# Reshaping a nanobody against a tetratricopeptide repeat protein

Target sequence: MGKRAESNGTEIALFPSFFEVIMDEFFQYEDMFKSQDEIALENAVNNAIVHFQNQDFAASLPFIVEAIEICEKFGIGIPNLFLMKAFAEMQTGKLADALNSINMEIAYFPTNTRAYELKSEIEALNSGQGIF

Starting nanobody: QVQLVESGGGLVQAGGSLRLSCAASESIDSFALVGWFRQAPGPEREFVATILIFLDIPYYRNSVKGRFTISRDNAKNTVYLQMNNMKPEDTAVYYCAASRRYAGLDPGGFDYWGQGTQVTVSS

Computed backbone of the complex, before any changes:
């Protein structure tokens, strides 16, 4: 039940969008969590992405939290979900929350090199904030 | 050291389509943002489209949403801009740009730039 990858007959492949990656990981457990939880996760992720695309990071946060809660309800870790949360918190100046969120991503996915990179950026911003 | 090379520009009639390519000298995954800016005569460079790489989330300027699509092919280290239903106001030099950090969508946050490719949309 992996994510469908589709070539359109050229070297321009349809790479998975973040939405499709999240839903593909969740669908590995589809038989356990019938359609209401799938619909709720899909809606939360879609709304989070729409707000991200509009650079409205504050408005995206409730939807990211909802997606995390659905995944945690079923004991499922999905890569980059806490990374997305940390990024939105950083962009809205919530640096302590961002640090907590990125540490959650690292705890779930200790090999996610992007998470360590974002953590360094958050720490640099937080350090400048704390030197007054 | 990082090189970005644009291709695919040219002349197109209004309503037509073009596809731009940006070949990078290293993996697209090494960047935080990769995308396209454009510069018409007079105005500064303006944002067109980028991909936030670690989340694979595209960003579009409002005036191009629904007409332009950004995509990538990691095997070729290449980012594409498919431009459909083109309008005379899309006439500009199009630049590929990339950044290793998350500095927003303004041109000043991008560290690497191509030389640009001319796109001209005739009435």

The target is a tetratricopeptide repeat protein from the Bacteroidota/Chlorobiota group. Its largely helical site combines hydrophobic residues (F18, F52, M84, F87, L118) with polar ones (Q53, Q55, R114, E121). The starting binder meets it mostly through CDR2, with help from CDR1, CDR3 and the framework.

All structures and binding outcomes here are computed from modelled interfaces, not measured. Residues are numbered sequentially along each chain, without an antibody numbering scheme. Substitutions are always in the binder, and each design builds on the running best.

## L33W and A103S

Problem: Should I worry that L33W with A103S might wreck binding?

Solution: No, predicted binding improves greatly, and this becomes the running best. Neither old residue has a steady contact. In CDR1, the larger W33 reaches target F87. In CDR3, S103 adds a hydroxyl and hydrogen bonds to target E121 through both side chain and backbone. Binder Y102 also bonds to E121, while binder F54 trades target F87 for N80 and M84. Either substitution could drive the gain.

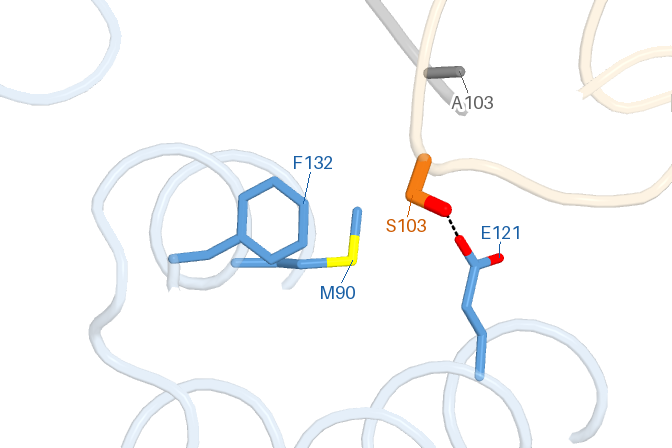
A103S near target M90, E121 and F132, with the old side chain gray, the new one orange and target residues blue. Only one of the repeated predictions is pictured each time, with dashes for its possible hydrogen bonds; some don't hold up in repeat predictions, and the text doesn't count them.

## D29W and Y102V

Problem: Would D29W with Y102V hurt the binder's grip?

Solution: Yes, the predicted grip is far weaker, with no reliable pose. Binder D29 normally makes a backbone hydrogen bond to target R114. Binder Y102 rests against target F87 and L118 and bonds to R114 and E121. Valine lacks tyrosine's reach and hydroxyl, a plausible cause, though the bulky W29 may contribute.

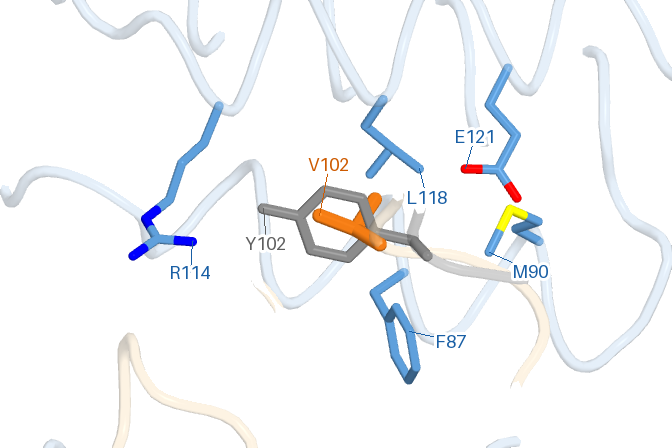
Y102V laid onto the earlier pose, near target F87, R114, L118 and E121.

## L52Y and Y59E

Problem: Should L52Y with Y59E count as a gain-of-binding variant?

Solution: No, it loses much predicted binding, and its placement is uncertain. In the running best's CDR2, L52 nestles against target F52 and F87, while Y59 lies against target F52 and Q55 and bonds to the F52 backbone. Tyrosine may crowd the first spot, and glutamate replaces the second's ring with a charge.

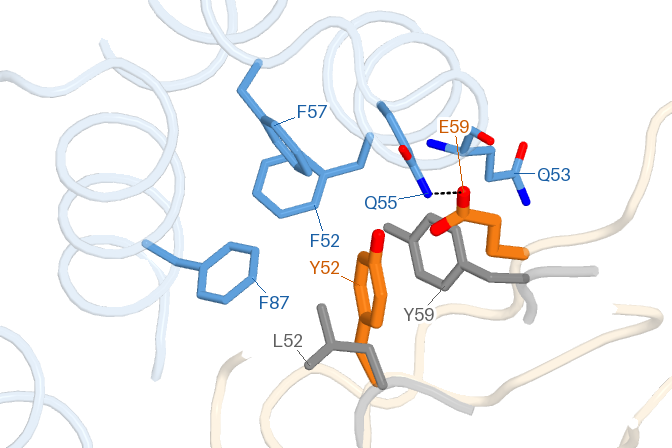
L52Y and Y59E near target F52, Q53, Q55 and F87.

## D29Q and Y102I

Problem: Does D29Q with Y102I bind more tightly than the running best?

Solution: No, it is predicted to bind less tightly. Binder Q29 preserves the backbone bond to target R114. Binder I102 keeps target F87, L118 and E121, but only touches R114 where tyrosine hydrogen bonds to it. Binder L52 also loses target F52, and binder F54 loses M84. Isoleucine seems an incomplete stand-in for tyrosine.

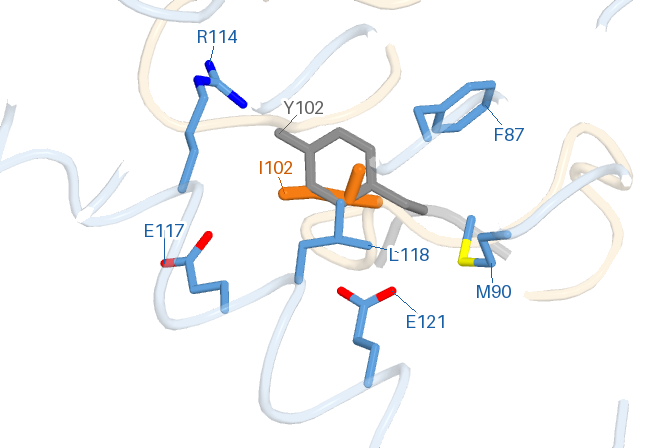
Y102I near target F87, R114, L118 and E121.

## L55I and L105R

Problem: Is there reason to fear that L55I with L105R spoils binding?

Solution: No, they should enhance it, the model predicts, and both are carried forward. In CDR2, I55 keeps leucine's contacts with target F18 and F52 but drops M84. In CDR3, L105 has no steady partner by now, whereas R105 hydrogen bonds to target Q55. That long polar side chain is a plausible source of the gain.

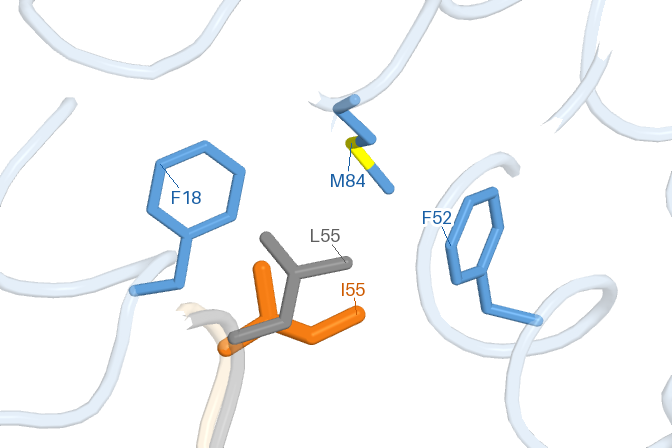
L55I near target F18, F52 and M84.

## D29Y and R100N

Problem: Would D29Y with R100N loosen the binder's hold?

Solution: Yes, the modelled hold weakens. Binder Y29 keeps the backbone bond to target R114 and reaches F15, but forfeits the salt bridge that D29 now makes with R114. Binder position 100 only grazes target E117 and E121 either way, and binder S103 gains target M90. Removing two charges that complement the target may outweigh the added packing.

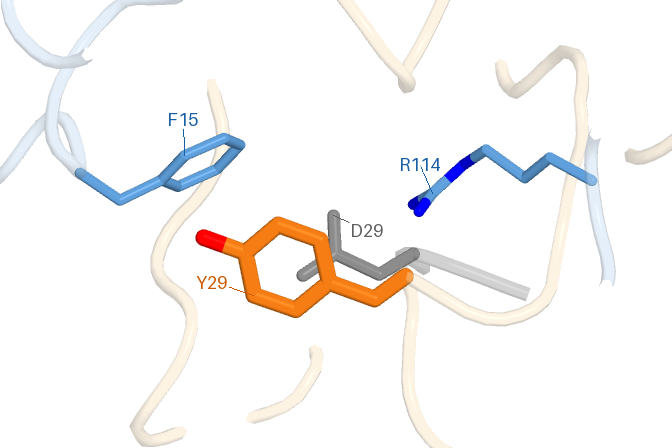
D29Y near target F15 and R114.

## I53D and Y102R

Problem: Is I53D with Y102R a gain-of-binding variant?

Solution: No, predicted binding falls sharply, and no dependable pose emerges. Binder I53 only brushes target R114, so Y102 has more to lose. Arginine there would replace the ring against target F87 and L118 and bring a positive charge near R114.

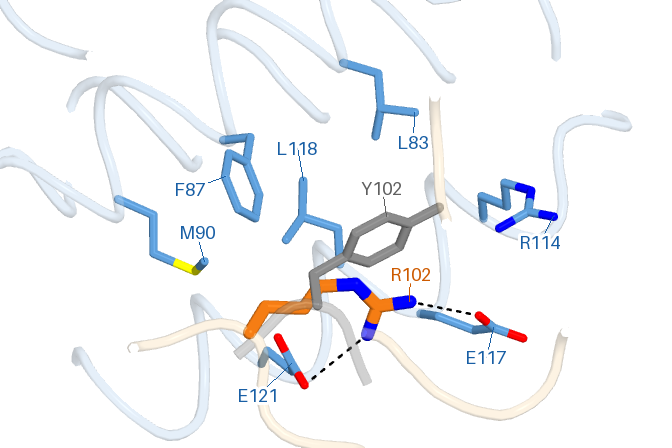
Y102R near target F87, R114, L118 and E121.

## W33F and L52V

Problem: Does W33F with L52V hold the target more tightly than the running best?

Solution: No, far less tightly by prediction, and the pose is in doubt. Binder W33 and L52 both contact target F87, and L52 also meets target F52. Both replacements stay hydrophobic but shrink, which may leave gaps around those rings.

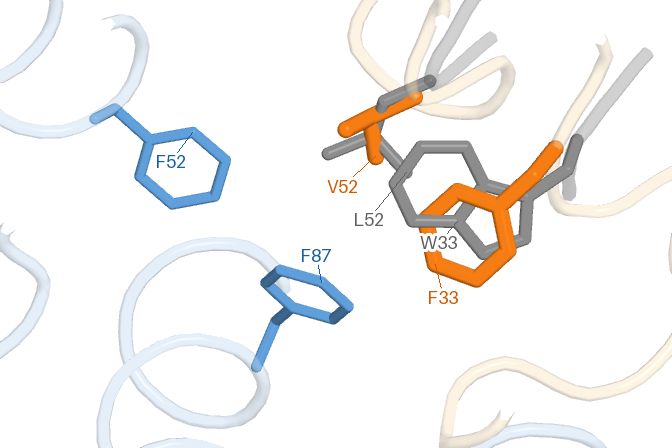
W33F and L52V near target F52 and F87.

## D56L and Y102E

Problem: I'm worried D56L with Y102E might wreck binding. Should I be?

Solution: Yes, binding is predicted to worsen greatly, with no trustworthy pose. Binder D56, in CDR2, has no steady contact to lose at this stage. Glutamate at binder 102 would put a negative charge beside hydrophobic target F87 and L118 and acidic E121, probably a poor match.

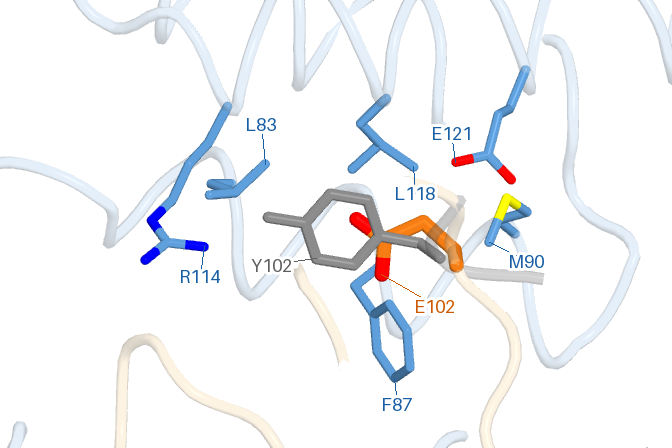
Y102E laid onto the earlier pose, near target F87, R114, L118 and E121.

## Y102R and S103R

Problem: Would Y102R with S103R hurt the grip on the target?

Solution: Yes, the computed grip weakens severely, and the binder cannot be placed reliably. Arginines might seem suited to target E121, but binder Y102 and S103 already hydrogen bond to it. Two long side chains probably disrupt that close fit while sacrificing tyrosine's packing.

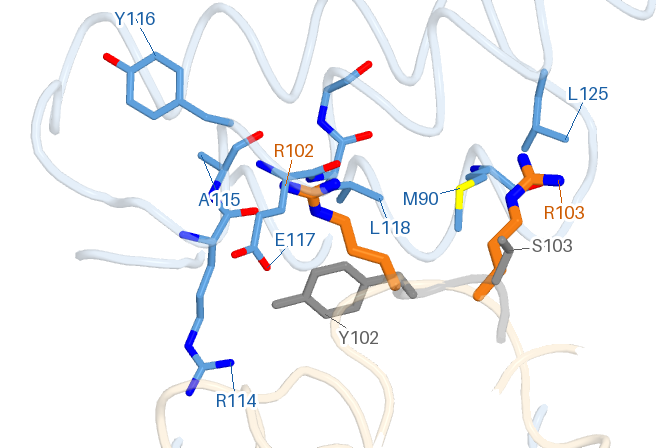
Y102R and S103R laid onto the earlier pose, near target M90, R114, E117 and L118.

## S30G and Y59D

Problem: Should S30G with Y59D be considered a gain in binding?

Solution: No, the predicted loss is large and the pose unresolved. Binder S30 has no steady contact, though glycine could loosen CDR1. Binder Y59 bonds to the backbone of target F52 and now lies along target Q53 and Q55. Aspartate is probably too short to do both.

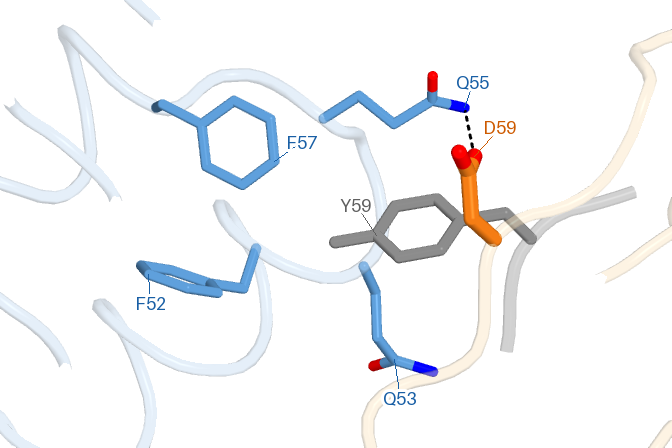
Y59D near target F52, Q53, Q55 and F57.

## L52P and Y59W

Problem: Does L52P with Y59W bind more tightly than the running best?

Solution: No, it is expected to bind far less tightly, without a credible pose. Proline removes leucine's reach toward target F52 and F87 and may distort CDR2. Tryptophan stays aromatic but lacks the hydroxyl that presumably bonds to the target F52 backbone. Either could be responsible.

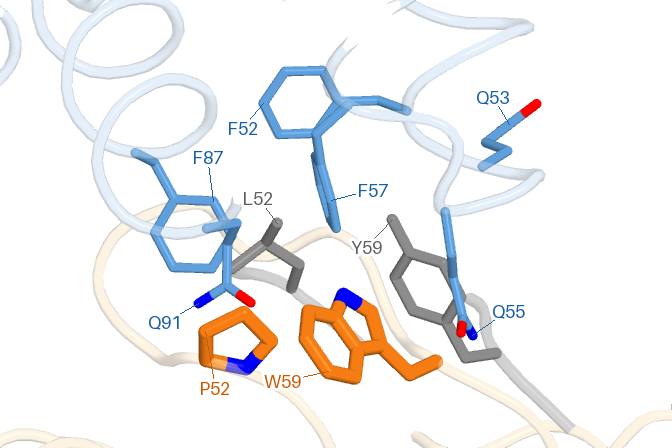
L52P and Y59W near target F52, Q53, Q55 and F87.

## I53E and I55L

Problem: Should I worry about I53E with I55L?

Solution: No, predicted binding stays about the same, and the running best stands. Binder E53 skims target R114 just as isoleucine does. Binder L55 keeps target F18 and F52 and regains M84, while binder D29 loses its salt bridge to R114. Both positions appear somewhat tolerant, although opposing effects could cancel.

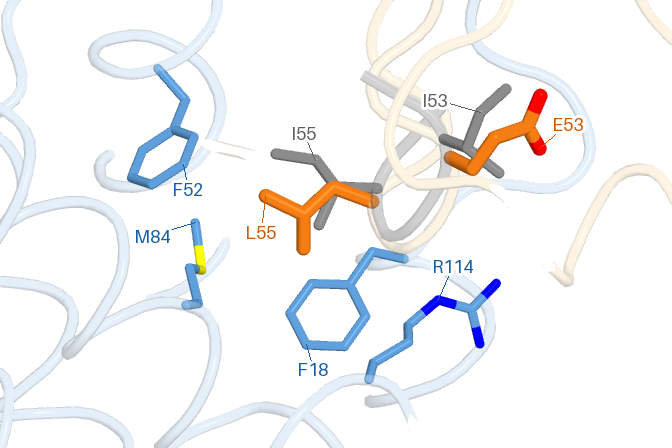
I53E and I55L near target F18, F52, M84 and R114.

## I53R and R105L

Problem: Would I53R with R105L weaken the binder's hold?

Solution: Yes, the predicted hold is far weaker and the pose unreliable. Leucine cannot make binder R105's hydrogen bond to target Q55. However, earlier designs dock with L105, so binder R53 may share the blame by approaching the like-charged target R114.

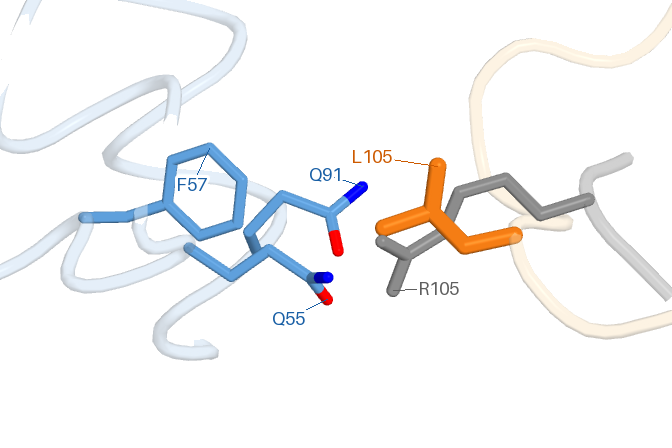
R105L near target Q55, F57 and Q91.

## D56E and S103P

Problem: Does D56E with S103P qualify as a gain-of-binding variant?

Solution: No, modelled binding drops steeply, leaving no convincing pose. D56E lengthens an acid that has no steady partner. Proline removes both the hydroxyl and the backbone NH at binder 103, so losing the bonds to target E121 is the likelier cause.

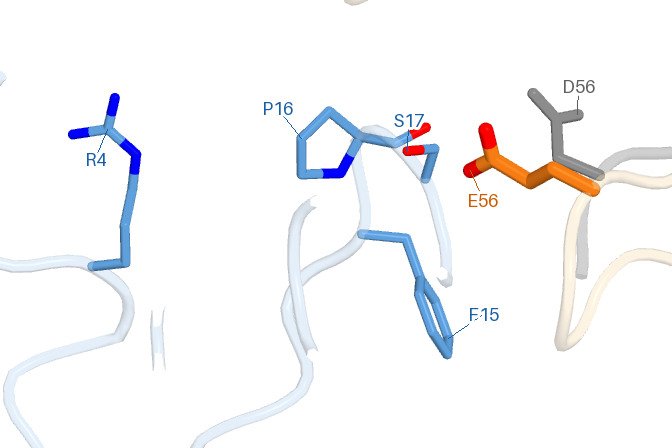
D56E near target R4, F15, P16 and S17.

## D29Y and F54I

Problem: Does D29Y with F54I bind more tightly than the running best?

Solution: No, predicted binding is far weaker, and the pose shifts. Binder Y29 loses both of aspartate's bonds to target R114. Binder I54 retains target N80, L83 and R114 but misses M84. CDR3 gains contacts with target R114 and E117, yet binder L52 leaves target F52 and binder R101 leaves E121. Since Y29 costs less alongside R100N, the F54 ring may help seat the binder.

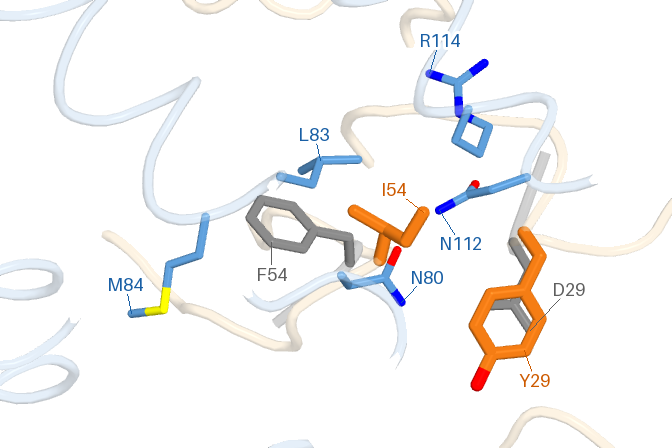
D29Y and F54I near target N80, L83, M84 and R114.

## I28T and I53V

Problem: Might I28T with I53V damage binding?

Solution: No, predicted binding improves, and both substitutions are kept. Binder position 28, in CDR1, has no steady contact before or after, and V53 grazes target R114 much as I53 does. The contacts do not explain the gain.

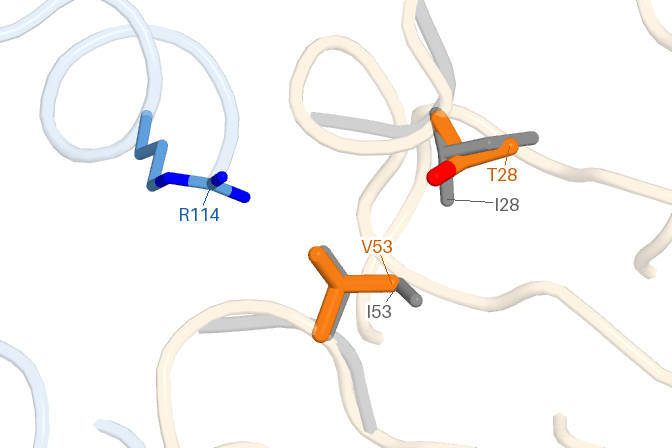
I28T and I53V, with target R114.

## What this target wants

The best design overall carries I28T, L33W, I53V, L55I, A103S and L105R. It has a confidently modelled interface and far better predicted binding than the start.

Final nanobody: QVQLVESGGGLVQAGGSLRLSCAASESTDSFAWVGWFRQAPGPEREFVATILVFIDIPYYRNSVKGRFTISRDNAKNTVYLQMNNMKPEDTAVYYCAASRRYSGRDPGGFDYWGQGTQVTVSS

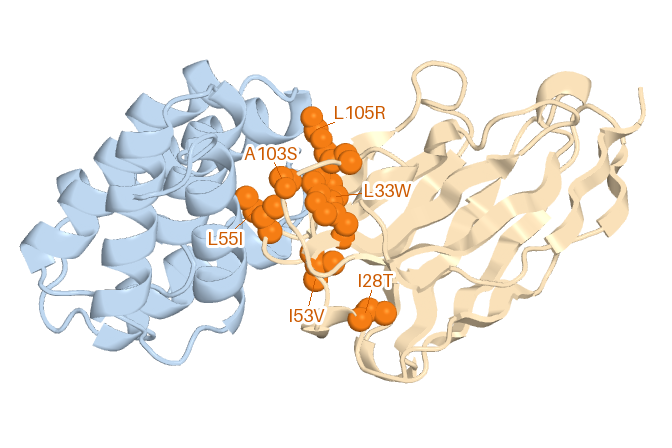
The final complex, with the target pale blue, the binder pale orange and side chains that differ from the start as orange spheres.

The predictions favor a well-filled hydrophobic center. Binder W33, L52 and Y102 surround target F87, binder F54 covers target L83 and M84, and isoleucine or leucine at binder 55 meets target F18 and F52, with binder I57 also against F52.

Around it, they favor well-placed hydrogen bonds: binder Y59 to the target F52 backbone, Y102 and the small S103 to target E121, R105 to target Q55, and the D29 backbone to target R114. D29's salt bridge is absent from the final model, so it seems optional.

They disfavor replacing binder Y59 or Y102, especially with charged residues, shrinking W33 or F54, reshaping L52, and placing bulky rings at 29 or proline or arginine at 103. Because every substitution comes paired, these preferences for individual positions remain inferences.